# Reading a nanobody interface with replication protein A

The starting design is a nanobody (VHH) modelled against the 14 kDa subunit of replication protein A from Collembola.

Target: MSTEGVARQRVNGALMNQYHGKPICVLGYILKADGGTSFQVKSSDGAQINVRLKQPISEPLSGLVEVYGIGQGKNLVLADGYTTFAEEVSAKFDIVTYNEYVKLINTTDEDNPWKLRT

Starting design: QVQLVESGGGLVQAGGSLRLSCAASGNIPSIAYAGWYRQTPGSQRELVATINAEGNYGAGNTNYVDSVKGRFTISGDNAKNTVYLQMSSLKPEDTAVYYCNLFIWLRDPYSLKHYWGQGTQVTVSS

Computed backbone of the complex, before any changes:
Amino acid sequence: MSTEGVARQRVNGALMNQYHGKPICVLGYILKADGGTSFQVKSSDGAQINVRLKQPISEPLSGLVEVYGIGQGKNLVLADGYTTFAEEVSAKFDIVTYNEYVKLINTTDEDNPWKLRT
Amino acid sequence: QVQLVESGGGLVQAGGSLRLSCAASGNIPSIAYAGWYRQTPGSQRELVATINAEGNYGAGNTNYVDSVKGRFTISGDNAKNTVYLQMSSLKPEDTAVYYCNLFIWLRDPYSLKHYWGQGTQVTVSS
Repeated sequence: MSTEGVARQRVNGALMNQYHGKPICVLGYILKADGGTSFQVKSSDGAQINVRLKQPISEPLSGLVEVYGIGQGKNLVLADGYTTFAEEVSAKFDIVTYNEYVKLINTTDEDNPWKLRT
Repeated sequence: QVQLVESGGGLVQAGGSLRLSCAASGNIPSIAYAGWYRQTPGSQRELVATINAEGNYGAGNTNYVDSVKGRFTISGDNAKNTVYLQMSSLKPEDTAVYYCNLFIWLRDPYSLKHYWGQGTQVTVSS
């Protein structure tokens, strides 16, 4: 994924509604894929996010996935693409640390991310 | 194996300046996010400044606690895997141990790792 052409904000489920209509990136684990144009992802904070593609899925989906698209409300991404990872990478990925990072990059100036629950 | 080396602390007169550095050594592909925190004895570690380093080091990617706005500047150098805190117009209340905090993307395997520095003392005399 290139950051130079389109600015995409990494978000988790709790942040989705704030990014309605905006380009986002959601990283998480495949929950289920129906073989059609959609699948579900457990985001880094544990939320269930629906992902809708323009084209049918042509490969098996499992493990860690990074989804790129336009956020729609609190639990849908109109995706323009995604990246999958090898099983070894998916199994070892520290999603808890990733979620801390997502929260930090979305914190406002006045918040102290190490003192507050958010 | 990643190690953080903090430097640039020391004793300075009120109104003076210091530049703190935090260099990530080892085989490190990129810094994703960096922060500087400070701690005085008997207090919790508090946020000072942060920079979202993913992409580039633009002005909209930084945050500061109100007490340092206009006096401190966080910046980074991706080529050196180093983050800086430029401190100006220093006050005695800025006296603390300063810690850098880095989130780093590794390529092999793809992962995000989180590290704290050991701390560097800054002492501002009146």

Numbering is sequential along each chain, not an antibody scheme. The binder's Ala32 and Tyr33 in CDR1, with Phe103 and Leu112 in CDR3, cover a target helix bearing Thr97, Tyr98, Tyr101, Leu104 and Ile105. Its Trp105 and Tyr110 reach the target's nearby Phe93, while Glu54 in CDR2 pairs with the target's Arg10.

All structures and outcomes here come from computational prediction and scoring of the interface, not from measurement. Each candidate carries replacements in the binder and is compared with the baseline, the best design so far.

## CDR1 and the neighboring loops

What does Tyr33Leu do? The modelled interface improves, and this candidate becomes the baseline. Like tyrosine, leucine packs against the target's Tyr101, Leu104 and Ile105, but the binder shifts and its Asn63 gains contact with the target's Thr107. A smaller nonpolar side chain may sit more comfortably on this greasy patch.

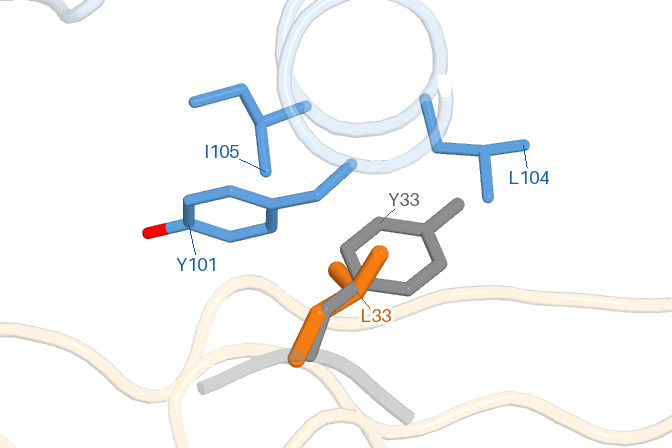
Tyr33Leu beside the target's Tyr101, Leu104 and Ile105, with the old side chain gray, the new one orange and target residues blue. These views use one predicted model apiece and draw its polar contacts as dashes; the text goes by what most predictions agree on, which may be fewer bonds.

How does Leu33Tyr fare alongside Tyr110Gly? The pair is predicted to be severely damaging, and no reliable pose emerges. Glycine has no side chain to reproduce Tyr110's packing on the target's Phe85 and Phe93 or its hydrogen bond to Glu66, although the change at 33 may also contribute.

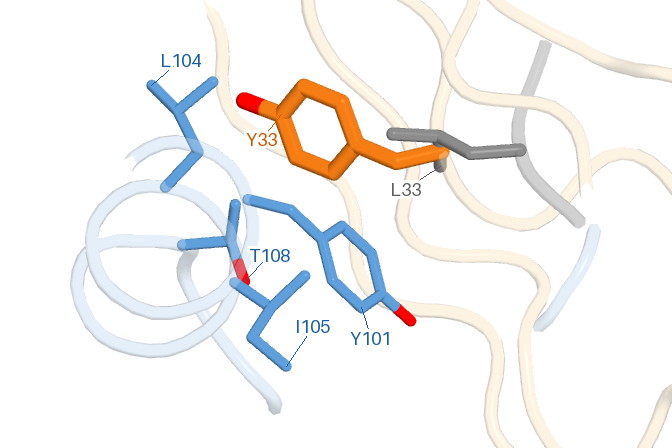
Leu33Tyr with the target's Tyr101, Leu104, Ile105 and Thr108.

What follows from Glu54Asp with His114Ser? The combination is predicted to be advantageous and is carried forward. The shorter Asp54 only grazes the target's Arg10 and Tyr101, giving up glutamate's salt bridge and hydrogen bond. Ser114, like histidine, just brushes the target's Thr97. Elsewhere, the binder's Pro109 meets the target's Lys92, and its Ser111 packs on Phe93 and hydrogen-bonds to the Asp94 backbone. Those gains may explain the result, but neither replacement can be credited alone.

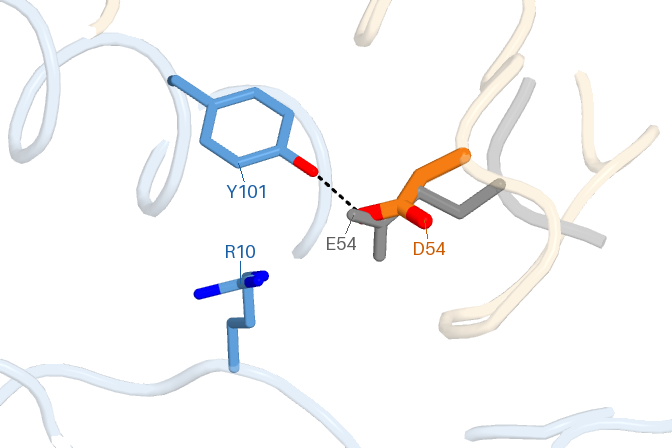
Glu54Asp near the target's Arg10 and Tyr101.

What about Leu33Tyr by itself? The modelled interface deteriorates sharply. Tyrosine touches the same target residues as leucine, yet the pose moves: the binder's Phe103 loses the target's Glu100, and its Leu112 loses Thr97. The bulkier ring seems to disturb CDR3's fit along the helix.

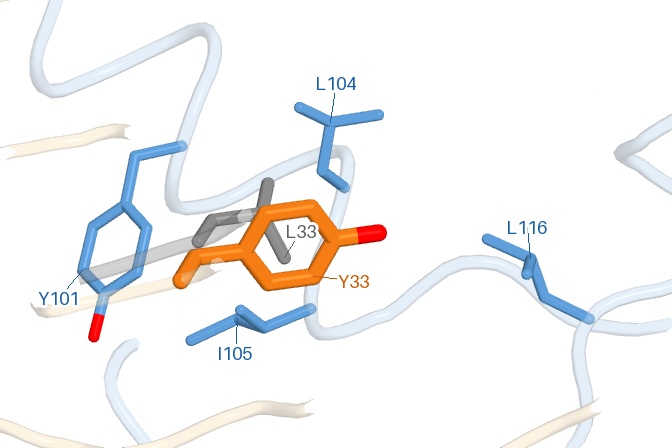
Leu33Tyr with the target's Tyr101, Leu104, Ile105 and Leu116.

## CDR3 and its surroundings

How do Phe103Gln and Pro109Ile behave together? They are predicted to be highly damaging, leaving the pose uncertain. In the baseline, Phe103 spans the target's Thr97, Glu100, Tyr101 and Leu104, and Pro109 rests on Lys92. A polar amide may cover the helix poorly, and losing proline may loosen the loop.

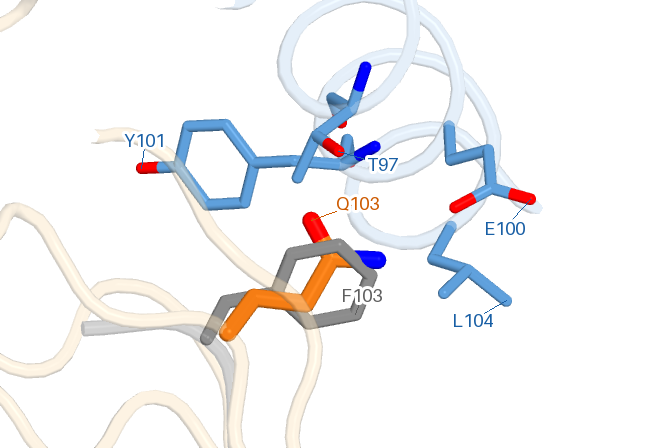
Phe103Gln, laid onto the baseline pose, with the target's Thr97, Glu100, Tyr101 and Leu104.

What is the effect of Leu33Phe with Ser114Tyr? The modelled interface deteriorates greatly. Phe33 keeps leucine's partners, Tyr114 packs on the target's Thr97, and the binder's Leu47 reaches the target's Trp114. However, the pose shifts, separating the binder's Trp105 from Arg10 and its Ser111 from Phe93 and Asp94. This is consistent with a ring being too bulky at 33, though Tyr114 could share the blame.

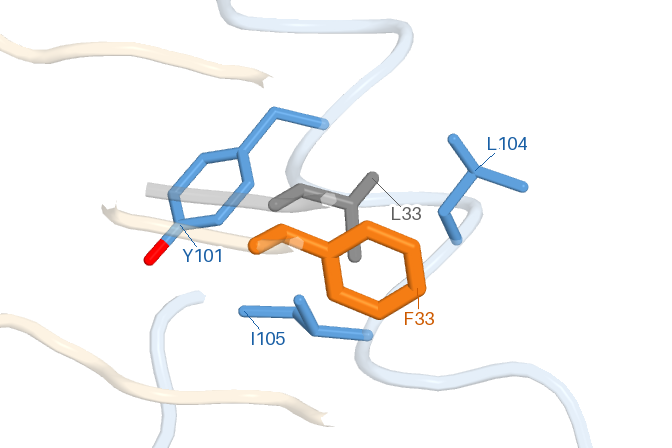
Leu33Phe against the target's Tyr101, Leu104 and Ile105.

What happens with Asp54Pro and Leu112Lys? Heavy damage is predicted, with no dependable placement of the binder. Lysine puts a charge where leucine nestles among the target's Thr97, Tyr98 and Tyr101, which is probably costly. Proline replaces a residue with little target contact but could distort CDR2.

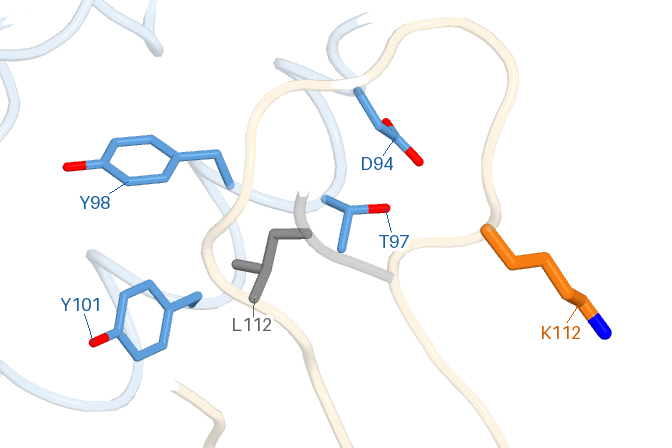
Leu112Lys, laid onto the baseline pose, with the target's Asp94, Thr97, Tyr98 and Tyr101.

Where does Asn56Val leave the design? It is predicted to be tolerated, and the baseline stays. Asparagine skims the target's Arg8, and valine skims Ala7 and Arg8. Polarity seems to matter little at this fringe of the site.

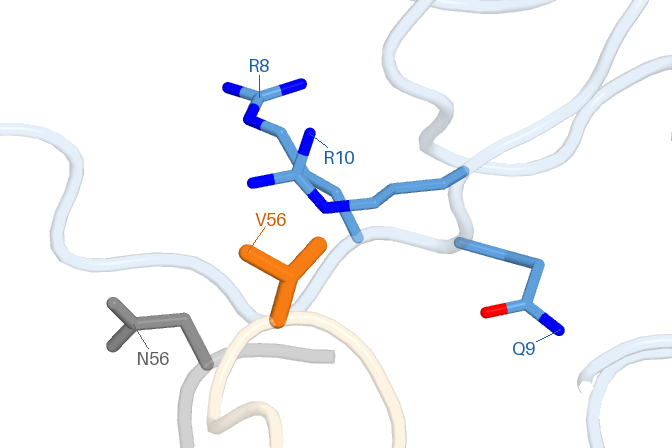
Asn56Val near the target's Arg8, Gln9 and Arg10.

What comes of Phe103Leu? The modelled interface deteriorates. Leucine keeps the target's Thr97 and Tyr101 but misses Glu100 and Leu104. In the shifted pose, the binder's Leu33, Pro109 and Ser111 also lose packing, while its Asn61 and Tyr110 gain hydrogen bonds to the target's Ile105 backbone and Glu66, respectively. Being nonpolar is apparently not enough here: the ring's breadth seems to count.

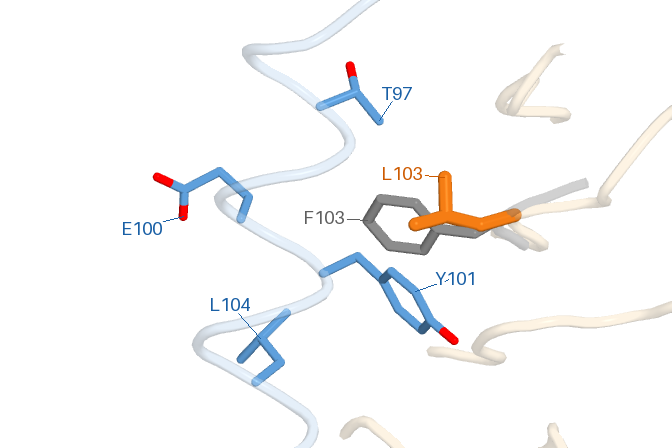
Phe103Leu with the target's Thr97, Glu100, Tyr101 and Leu104.

How does Tyr110Met combine with Leu112Tyr? This candidate is predicted to be very damaging and has no trustworthy pose. Flexible methionine replaces a ring lying on the target's Phe85, Val89 and Phe93, while tyrosine may crowd leucine's niche beside Tyr98 and Tyr101. Either could be responsible.

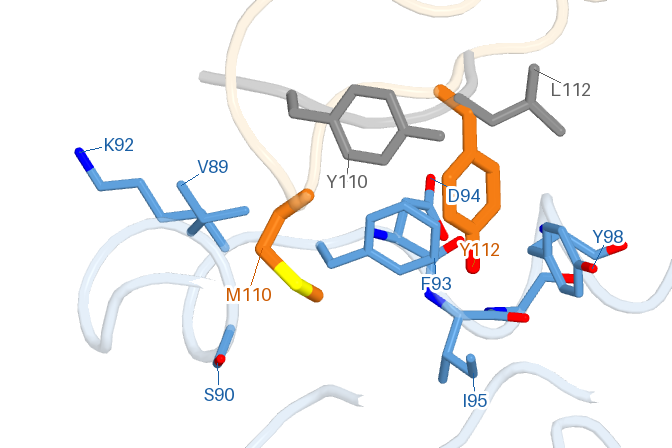
Tyr110Met and Leu112Tyr, laid onto the baseline pose, with target residues including Val89, Phe93 and Tyr98.

## CDR2 and the flanks of the helix

What do Gly55Asn and Tyr57Phe do? Together they are predicted to be tolerated, without displacing the baseline. Position 55 has no consistent target contact either way. Phe57, lacking the hydroxyl, does not keep tyrosine's packing on the target's Arg8 and Arg10, which suggests that this packing contributes little.

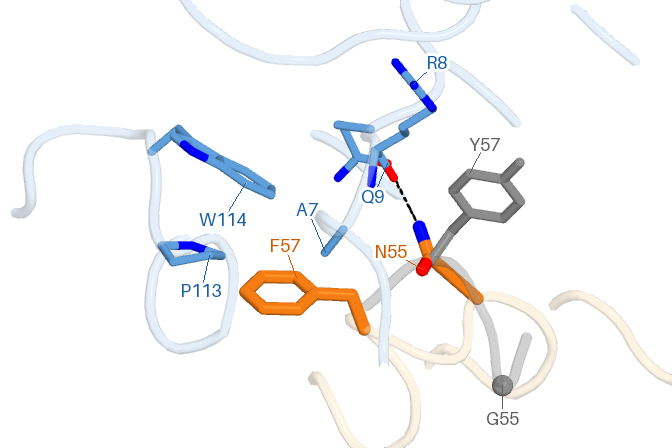
Tyr57Phe and Gly55Asn, with the old binder laid onto the new pose, near target residues including Ala7, Arg8 and Gln9.

What results from Asp54Thr with Gly58Lys? Damage is predicted. Neither new side chain engages the target steadily, so aspartate's light touch on Arg10 and Tyr101 disappears. The binder shifts, and its Leu112 leaves the target's Thr97. Removing an acid and adding a base near the target's arginines may be unfavorable, as may losing glycine's flexibility.

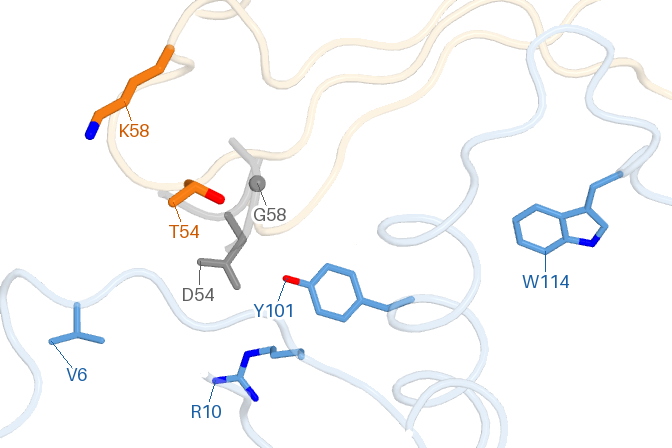
Asp54Thr and Gly58Lys with the target's Val6, Arg10, Tyr101 and Trp114.

How does the design respond to Ala53Leu with Ser111Asn? The modelled interface improves, and both replacements enter the baseline. Position 53 makes no lasting target contact before or after. Asn111 retains serine's packing on the target's Phe93 and hydrogen bond to the Asp94 backbone, and its longer amide side chain may be what adds a bond to the Lys92 backbone. The binder's Lys113 now meets Asp94, while its Pro109 leaves Lys92. The contacts point toward Asn111, but its effect is not isolated.

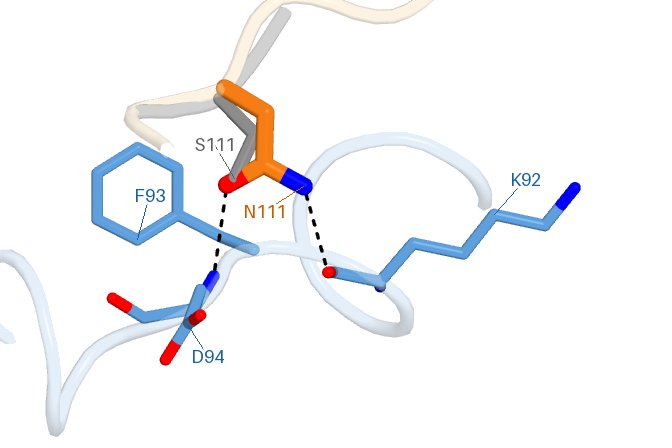
Ser111Asn beside the target's Lys92, Phe93 and Asp94.

What difference does Tyr57Gln make? The modelled interface holds about level, so the baseline stands. Tyrosine packs on the target's Arg8, Gln9, Arg10 and Cys25; glutamine keeps only Arg8 and Gln9 but hydrogen-bonds to their backbone. The binder's Asn63 also loses the target's Thr107, and its Lys69 nears the target's like-charged Lys115. The new bonds may offset these costs.

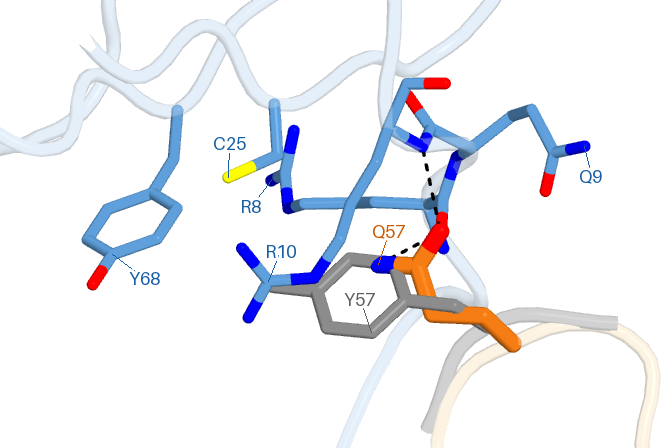
Tyr57Gln with the target's Arg8, Gln9, Arg10, Cys25 and Tyr68.

What about Ala32Lys with Asp54Lys? The modelled interface deteriorates steeply. Lys32 still touches the target's Tyr101, but Lys54 lacks the hydrogen bond that aspartate makes to it in this baseline. The pose changes, pulling the binder's Tyr57 off Arg10 and Cys25 and its Trp105 off Arg10. Repulsion from that arginine and crowding at 32 are both plausible.

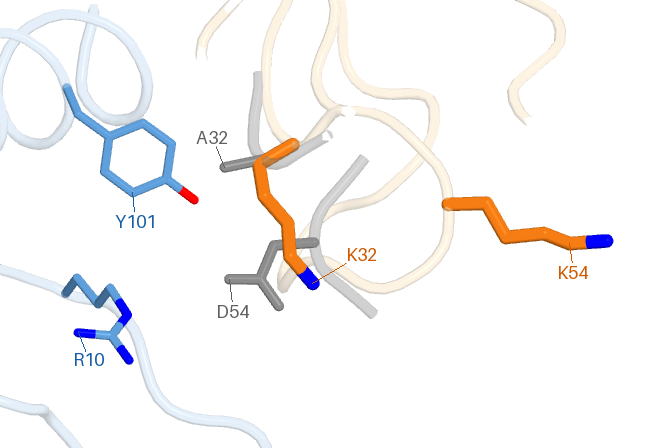
Ala32Lys and Asp54Lys with the target's Arg10 and Tyr101.

How do Tyr57Thr and Leu112Ser fare? They are predicted to be strongly damaging, and the binder cannot be placed with confidence. Small, polar serine probably leaves leucine's space among the target's Thr97, Tyr98 and Tyr101 unfilled. Since position 57 accepts other replacements, Ser112 is the likelier cause, though threonine may also forfeit contacts around the target's Arg8.

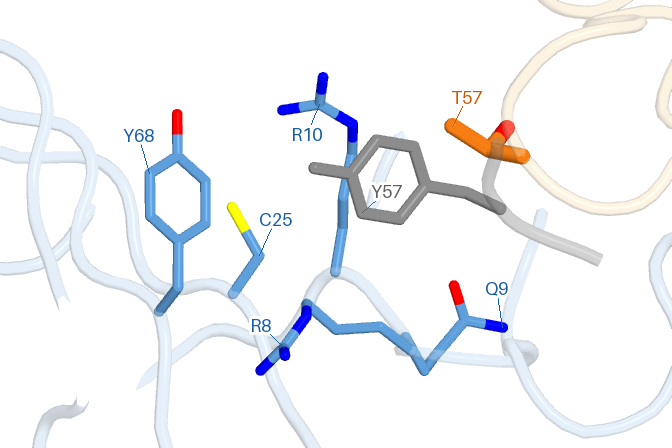
Tyr57Thr, laid onto the baseline pose, with the target's Arg8, Gln9, Arg10, Cys25 and Tyr68.

What does Trp105Leu do? It is predicted to be damaging. Tryptophan bridges the target's Arg10, Phe93 and Tyr98, whereas leucine merely grazes Arg10. The binder's Tyr110 trades packing on Val89 for a hydrogen bond to Glu66, and its Lys113 loses both packing and a salt bridge with Asp94. The broad indole appears to fill this space and steady the loop.

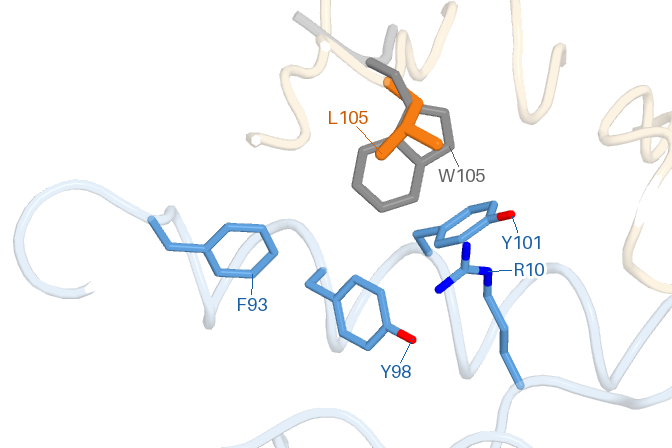
Trp105Leu with the target's Arg10, Phe93, Tyr98 and Tyr101.

## What this target wants

The best design carries Tyr33Leu, Ala53Leu, Glu54Asp, Ser111Asn and His114Ser. Its interface is confidently modelled and predicted to be much better than the starting one.

Final design: QVQLVESGGGLVQAGGSLRLSCAASGNIPSIALAGWYRQTPGSQRELVATINLDGNYGAGNTNYVDSVKGRFTISGDNAKNTVYLQMSSLKPEDTAVYYCNLFIWLRDPYNLKSYWGQGTQVTVSS

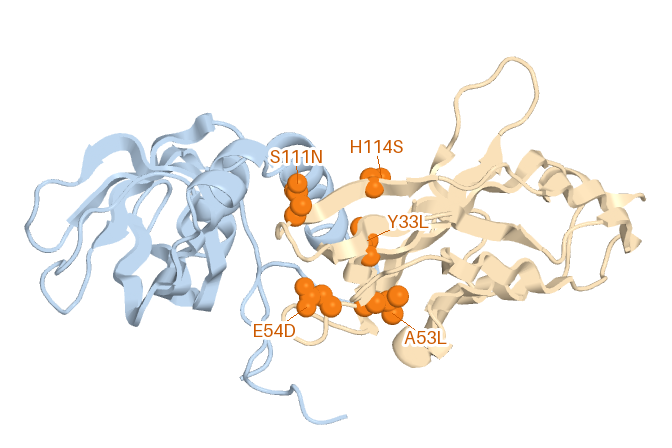
The whole final complex, with the target pale blue, the binder pale orange and side chains that differ from the start as orange spheres.

The predictions favor close nonpolar coverage of the target's Tyr101 helix and neighboring Phe93. On the binder, single replacements support leucine over tyrosine at 33, and the aromatic Phe103 and Trp105 over leucine. Paired replacements suggest, less firmly, keeping Ala32 small, Tyr110 aromatic and Leu112 medium-sized and nonpolar.

Around this core, the favored design has Asn111 bonding to the target's Lys92 and Asp94 backbone, Lys113 pairing with Asp94, and Asp54 bonding to Tyr101. Binder positions 55 to 57 appear more forgiving.

The predictions argue against rings at 33, smaller side chains at 103 or 105, charged, small polar or bulky residues at 112, and added positive charge near the target's Arg10.